Fitting an antibody to ribosomal protein uL30

How can an antibody grip a surface where charged side chains surround exposed glycine backbone? Charges need partners or water, while glycine offers no side chain to hold. This site on large ribosomal subunit protein uL30, from Alphaproteobacteria, poses both problems.

Target sequence: MAGKKNDSKTIRIRQVGSPIRRPESQKKILTGLGLGKMHREVEVQDTPEVRGAIAKLPHMVEVVE

Starting antibody Fv: VH: EVQLVQSGAEVKKPGESLKISCKGSGYDFIYYDVGWVRQMPGKGLEWMGDIVAFVNLIYYSEKFKVQVTISADKSISTAYLQWSSLKASDTAMYYCARRGDGGGYYFGYWGQGTLVTVSS VL: DIVMTQTPLSLSVTPGQPASISCRSSQSLEHSDGYTYLHWYLQKPGQSPQLLIYEGSNRAEGVPDRFSGSGSGTDFTLKISRVEAEDVGVYYCMQALDNTLTFGQGTKVEIK

Predicted complex (target, then binder):
Amino acid sequence: MAGKKNDSKTIRIRQVGSPIRRPESQKKILTGLGLGKMHREVEVQDTPEVRGAIAKLPHMVEVVE
Amino acid sequence: EVQLVQSGAEVKKPGESLKISCKGSGYDFIYYDVGWVRQMPGKGLEWMGDIVAFVNLIYYSEKFKVQVTISADKSISTAYLQWSSLKASDTAMYYCARRGDGGGYYFGYWGQGTLVTVSS
Amino acid sequence: DIVMTQTPLSLSVTPGQPASISCRSSQSLEHSDGYTYLHWYLQKPGQSPQLLIYEGSNRAEGVPDRFSGSGSGTDFTLKISRVEAEDVGVYYCMQALDNTLTFGQGTKVEIK
């Protein structure tokens, strides 16, 4: 069945900002999310740790529904 | 200070399983991709795949995605490369490498290599 | 897959002379984000590969300034202004534009 419970445990995120001239602390978080190239999209587990990481990059990453 | 230390050389027979390791130190292990690169005897470098442990995101080369499993253990800062059934053609040097600082897509740090010999 | 082609595959150089290695890709490695996704590595005899040049033209930390990278689009060049004995080994270019990474075949540099 499409739409099973696993979908509620993941989010899709997209890189919308460039890491150029960003501090290493932000760039490593971006890399840790599986990003690093503009417009790249990845599906990751929706955890407080991941949400906290996204919040540290407000101009670089957005959640895609 | 960034270091990648790989497990020791292996001599195996075809059909045996194998798991080799790459332990990272001197950096926040979970935030940086670790890639695996094969070098067959006398040949060039081939990218096999990589993993970022924080989100357990793994990319495989099409050539290798059904032949090996890449994994990581965050608690001991270690990445793994694993075969369920080795072939003689798996005889090669295997390197792990950490992706460069920030958003870079280059291998800035390399392990010492693990020689795997598979002979019938 | 992006194909990476190096020329020459082997190069024998008199010490103190310049050397030049070409790397050509099957498609442009310039990304709209402003990065050039082309890197160079050196593997000295019996050693692991090491990063030499990243993003087309940036020298990695500790790399002597006799090494330079240039080029754009699909054509890239690594130059060694004065080859020294410690420069022997195999030089590889690598593309990282897409989710798959591809190395060139390697260029073996030897001293004459």

All structures and binding outcomes here are computed predictions, not measurements. Numbering runs sequentially along each chain, without an antibody scheme. Each trial makes swaps in the baseline, the best design so far, and they carry forward only if they improve on it.

1. What does heavy-chain D28E/Y32W/L57P do to binding? It impairs predicted binding. In the baseline, heavy-chain D28 forms a salt bridge with target K28, heavy-chain Y32 hydrogen-bonds to target E24, and heavy-chain L57 rests on target G34 and V42. The variant cannot be placed reliably. Proline may distort CDR-H2, but the swaps cannot be judged separately.

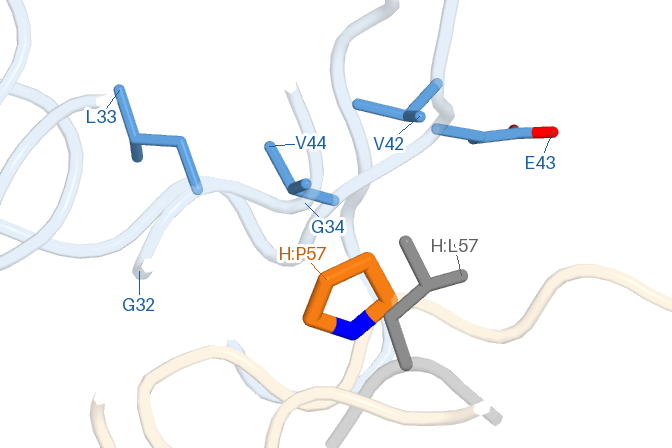
Heavy-chain L57P, with the old side chain gray, the new one orange, and target residues including G34, V42 and V44 blue. Each close-up shows one of several predicted models, with close polar atoms joined by dashes; the text follows the consensus of the predictions, so the two can differ.

2. Heavy-chain Y31L/R99S with light-chain N99D would impair recognition: true? True, as modelled. Heavy-chain Y31 in CDR-H1 lies against target K28 and G32, heavy-chain R99 hydrogen-bonds to the target L35 backbone, and light-chain N99 to target R40. No dependable pose emerges, perhaps because leucine lacks the ring and serine lacks arginine's reach.

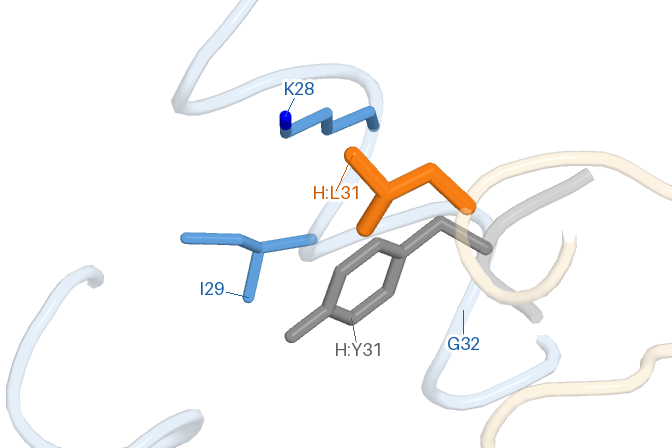
Heavy-chain Y31L, overlaid on the baseline pose, beside target K28, I29 and G32.

3. Would heavy-chain G103V with light-chain E30L/A96S bind better or worse than the baseline? Worse; predicted binding drops. Heavy-chain G103 grazes target G36, light-chain E30 makes no lasting contact, and light-chain A96 has a backbone hydrogen bond with target K37. These contacts do not explain the drop, and the new pose is uncertain.

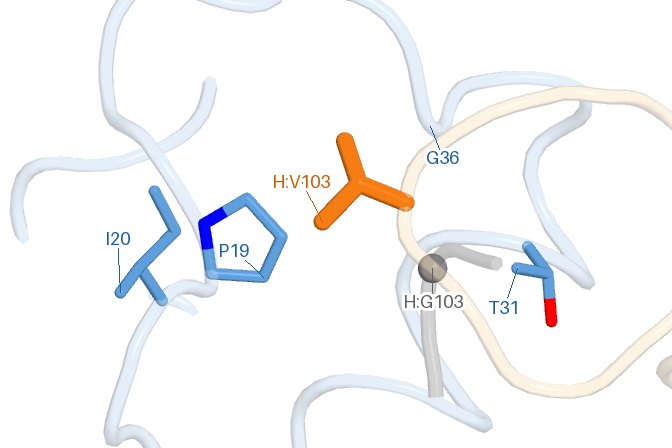
Heavy-chain G103V with target P19, I20, T31 and G36.

4. Would heavy-chain F54I/G102D with light-chain D33T leave binding unaffected? No, predicted binding falls sharply. Heavy-chain F54 in CDR-H2 spans target G32, L33, E49, V50 and A53. Light-chain D33 touches target M38, while heavy-chain G102 has no steady partner. The variant's placement is unresolved, but branched isoleucine plausibly covers less than the flat ring.

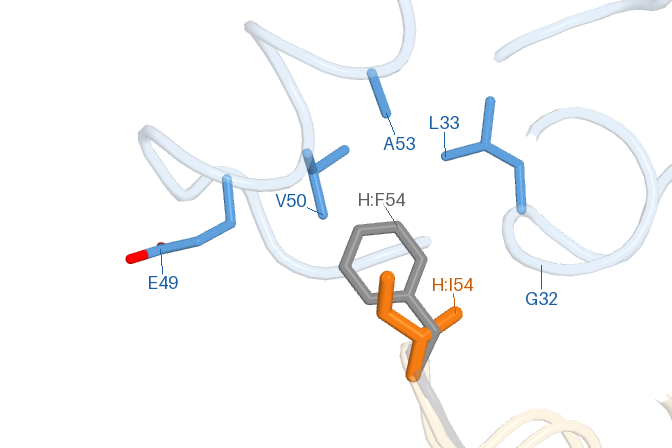
Heavy-chain F54I, overlaid on the baseline pose, with target G32, L33, E49, V50 and A53.

5. Is heavy-chain Y31R/D33N harmful or helpful to the complex? Harmful, by prediction, with no trustworthy pose. Arginine replaces a ring lying against target K28, so like charges may repel. Heavy-chain D33 only brushes target T31, and the effect of neutralizing it is unclear.

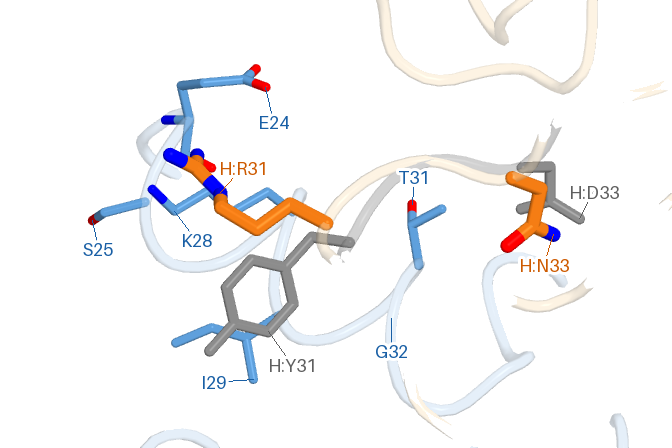
Heavy-chain Y31R/D33N, overlaid on the baseline pose, near target K28, T31 and G32.

6. Is heavy-chain Y31Q with light-chain Y35W/N99W a stronger or weaker binder than the baseline? A weaker one, as computed. Glutamine removes the aromatic face beside target K28, while tryptophans replace light-chain residues that meet target I20 and R40. Lost packing or crowding could be responsible; without a reliable structure, both remain possible.

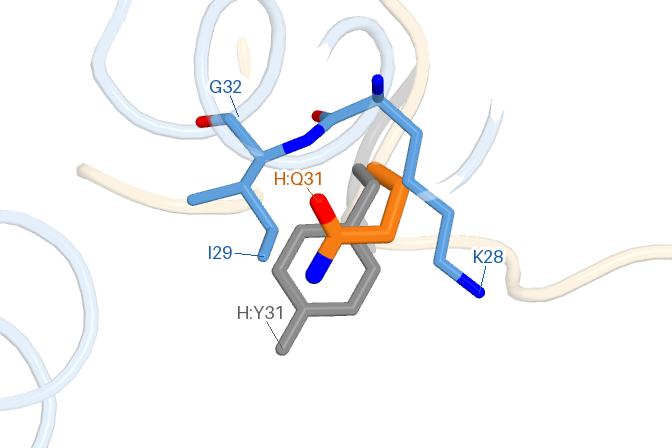
Heavy-chain Y31Q, overlaid on the baseline pose, beside target K28, I29 and G32.

7. How does heavy-chain Y31F/F54L/G103V affect binding? It is predicted to impair it. Both rings over target G32 change, one losing its hydroxyl and the other giving way to leucine, while valine may stiffen CDR-H3. The pose is uncertain, so poorer coverage of the target helix is only an inference.

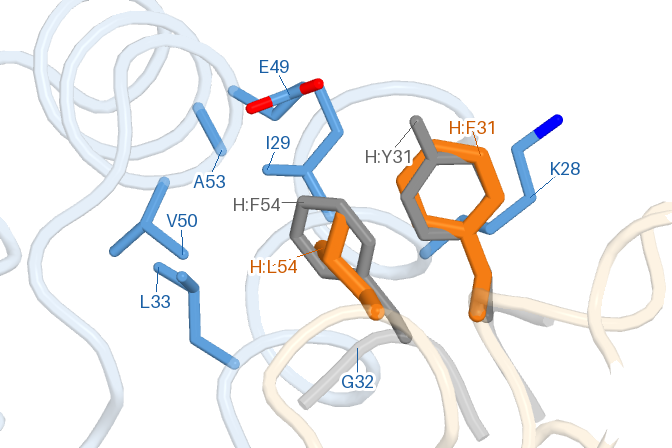
Heavy-chain Y31F/F54L with target K28, G32, L33 and A53.

8. Heavy-chain D101Y/G103E with light-chain D33L would impair recognition: true? Not true; predicted recognition stays about level. Heavy-chain Y101 replaces a like-charge encounter with target E24 by a hydrogen bond, and lies against target E24, K27 and T31. Heavy-chain E103 reaches target P19, light-chain L33 still touches target M38, and heavy-chain Y105 gains a hydrogen bond to the target L35 backbone. The contacts do not explain why no clear gain follows, and the baseline stays.

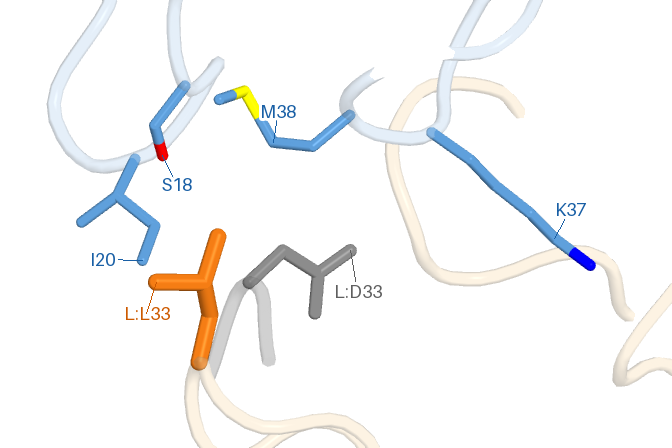
Light-chain D33L with target S18, I20, K37 and M38.

9. If you order heavy-chain Y31E/Y59R, should you expect better or worse binding? Worse; modelled binding drops. Heavy-chain Y59 leans on and hydrogen-bonds to target R40, which an arginine might repel. Glutamate could in principle pair with target K28, but it sacrifices a ring, and no credible pose supports that pairing.

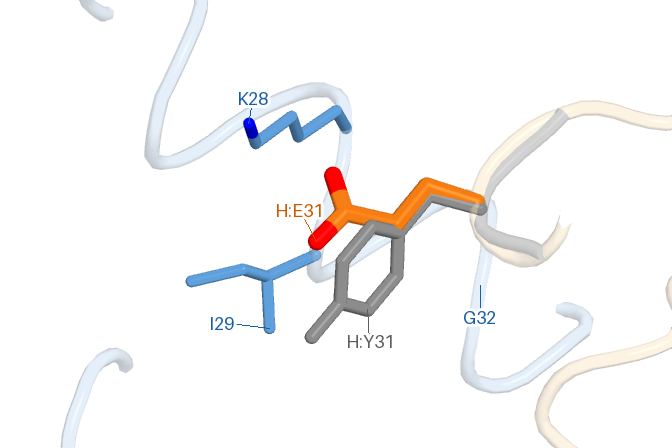
Heavy-chain Y31E, overlaid on the baseline pose, beside target K28, I29 and G32.

10. Is it true that heavy-chain I30G/Y31E leaves binding unaffected? No, binding is expected to drop, and the pose becomes doubtful. Heavy-chain I30 has no steady target contact, though glycine could loosen CDR-H1. Glutamate again seems a poor substitute for tyrosine's packing against target K28 and G32.

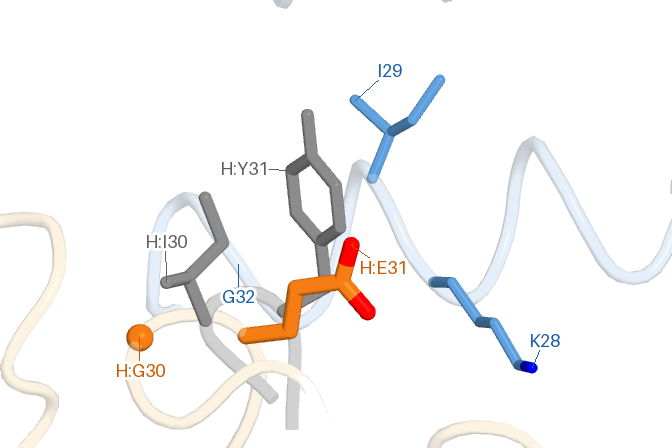
Heavy-chain I30G/Y31E with target K28, I29 and G32.

11. Does heavy-chain Y31L/R99W harm or help the complex? It harms it in the prediction, leaving no convincing placement. Heavy-chain R99 lies along target T31 and hydrogen-bonds to the target L35 backbone. Rigid tryptophan may miss that geometry, while leucine gives up the ring beside target K28.

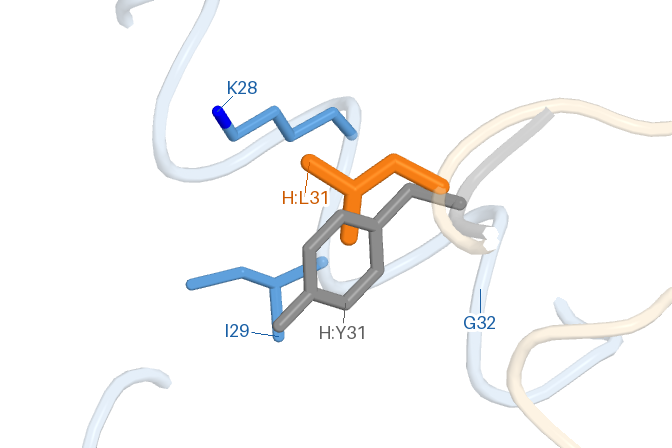
Heavy-chain Y31L, overlaid on the baseline pose, near target K28, I29 and G32.

12. Which describes heavy-chain V55K with light-chain L97Y/D98Q, stronger or weaker? A weaker predicted binder, of uncertain pose. Heavy-chain V55 nestles against target G32, L33 and V44, a largely nonpolar patch where burying lysine would probably be costly. The light-chain swaps might also disturb CDR-L3's backbone hydrogen bonds with target K37.

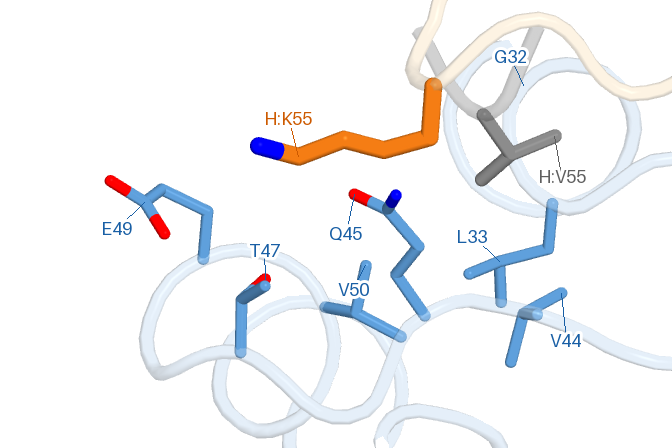
Heavy-chain V55K with target G32, L33, V44 and E49.

13. What does heavy-chain Y105F with light-chain A96S/N99D do to binding? It enhances predicted binding. Heavy-chain Y105 has no steady contact, whereas phenylalanine settles against target L35, G36, K37 and R40. Light-chain D99 turns a hydrogen bond with target R40 into a salt bridge. Light-chain S96 keeps its backbone bond with target K37, although light-chain D98 loses its own, and heavy-chain D101 no longer sits close to target E24. Packing and charge pairing plausibly share the credit. All three swaps enter the baseline.

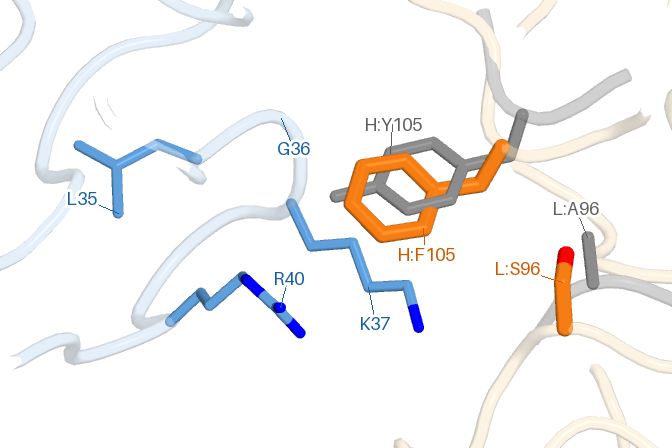
Heavy-chain Y105F and light-chain A96S with target L35, G36, K37 and R40.

14. Heavy-chain Y31A/G103A would impair recognition: true? True, and the predicted loss is large. Heavy-chain G103 only skims target T31 in this baseline, while heavy-chain Y31 covers target K28 and G32. No reliable pose remains, but shrinking that ring to a methyl group seems the likelier cause.

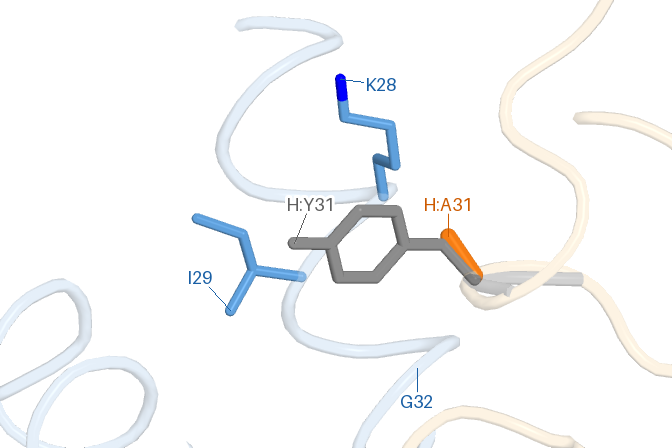
Heavy-chain Y31A, overlaid on the baseline pose, beside target K28, I29 and G32.

15. Would heavy-chain F54I with light-chain Y37V bind better or worse than the baseline? Far worse, by prediction. Heavy-chain F54 covers target G32, E49 and A53, and light-chain Y37 flanks target K37. The variant cannot be positioned with confidence; its smaller, branched side chains may leave gaps at both places.

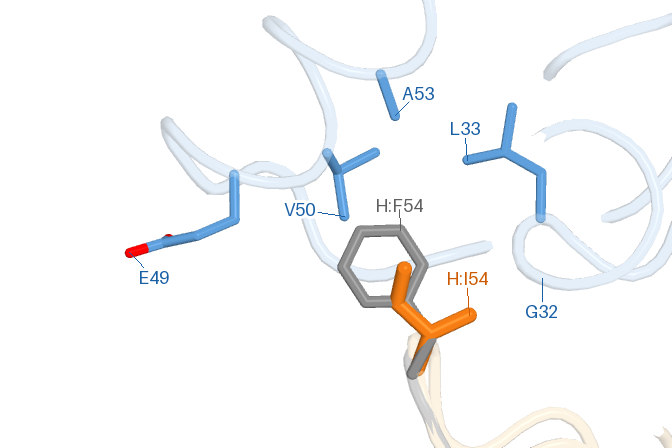
Heavy-chain F54I, overlaid on the baseline pose, near target G32, E49 and A53.

16. Would heavy-chain Y59W with light-chain S96W leave binding unaffected? No, predicted binding rises greatly. Heavy-chain W59 gives up tyrosine's contacts with target R40 to lie on target G34, where the absent side chain may let a broad ring approach closely. Light-chain W96 keeps the backbone bond with target K37. Heavy-chain F54 and L57 gain contact with target L33 and V44 respectively, and light-chain H31 with target K37, while heavy-chain F105 leaves target L35. This suggests a snugger overall fit, attributable to neither swap alone. Both carry forward.

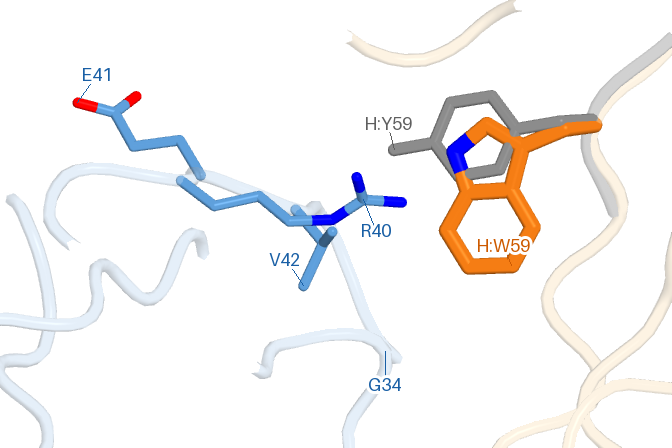
Heavy-chain Y59W with target G34, R40, E41 and V42.

17. Is heavy-chain Y31F/F54L harmful or helpful? Very harmful, as modelled. Heavy-chain F31 preserves tyrosine's packing against target K28, I29 and G32 and the backbone bond to that glycine. Heavy-chain L54, however, keeps only target G32, losing target L33, E49 and A53. Elsewhere, heavy-chain W59 gains contact with target R40, and heavy-chain D28 stops packing against target K28. The contacts point toward the leucine, though it is not tested alone.

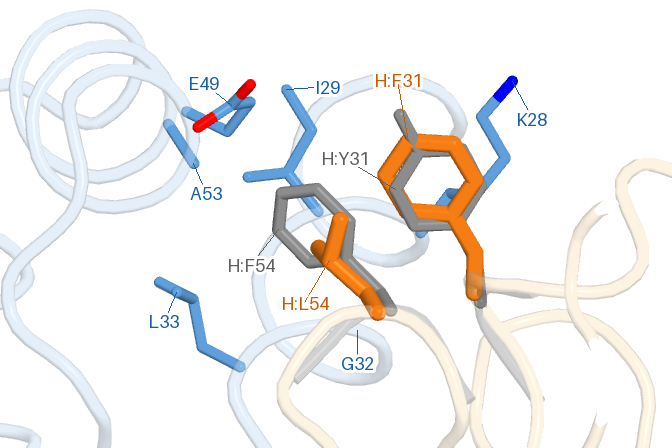
Heavy-chain Y31F/F54L with target K28, I29, G32, L33, E49 and A53.

The best design comes from trial 16 and is predicted to bind far better than the start, with a confidently modelled interface. Relative to the start, it carries heavy-chain Y59W/Y105F and light-chain A96W/N99D.

Final sequence: VH: EVQLVQSGAEVKKPGESLKISCKGSGYDFIYYDVGWVRQMPGKGLEWMGDIVAFVNLIWYSEKFKVQVTISADKSISTAYLQWSSLKASDTAMYYCARRGDGGGFYFGYWGQGTLVTVSS VL: DIVMTQTPLSLSVTPGQPASISCRSSQSLEHSDGYTYLHWYLQKPGQSPQLLIYEGSNRAEGVPDRFSGSGSGTDFTLKISRVEAEDVGVYYCMQWLDDTLTFGQGTKVEIK

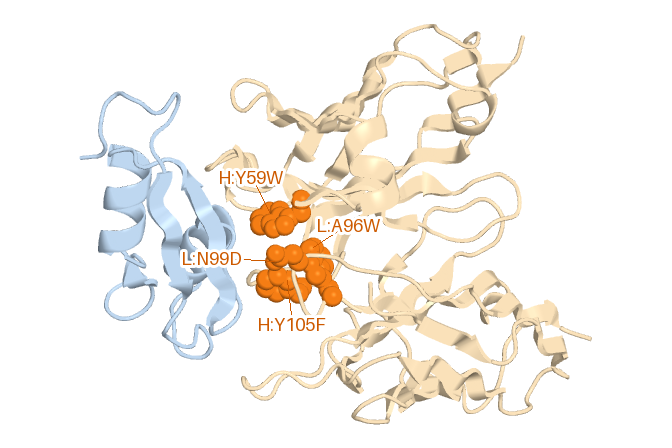
The final complex, with the target pale blue, the binder pale orange, and side chains that differ from the start as orange spheres.

The predictions favor aromatic rings over this target's glycines: heavy-chain Y31 and F54 at target G32, heavy-chain W59 at target G34, and heavy-chain F105 at target G36. Nonpolar heavy-chain V55 and L57 cover target L33, V42 and V44, while the long heavy-chain R99 reaches the target L35 backbone.

They also favor acids opposite basic residues, with heavy-chain D28 at target K28 and light-chain D99 at target R40. Target K37 is held by the rings of light-chain H31 and Y37 and by backbone bonds from light-chain W96 and L97.

Because swaps always come in groups, the cautions are inferences. The predictions argue against removing the rings at heavy-chain 31 and 54, replacing heavy-chain R99, putting lysine or proline into the nonpolar stretch of CDR-H2, or setting positive charge beside target K28 or R40.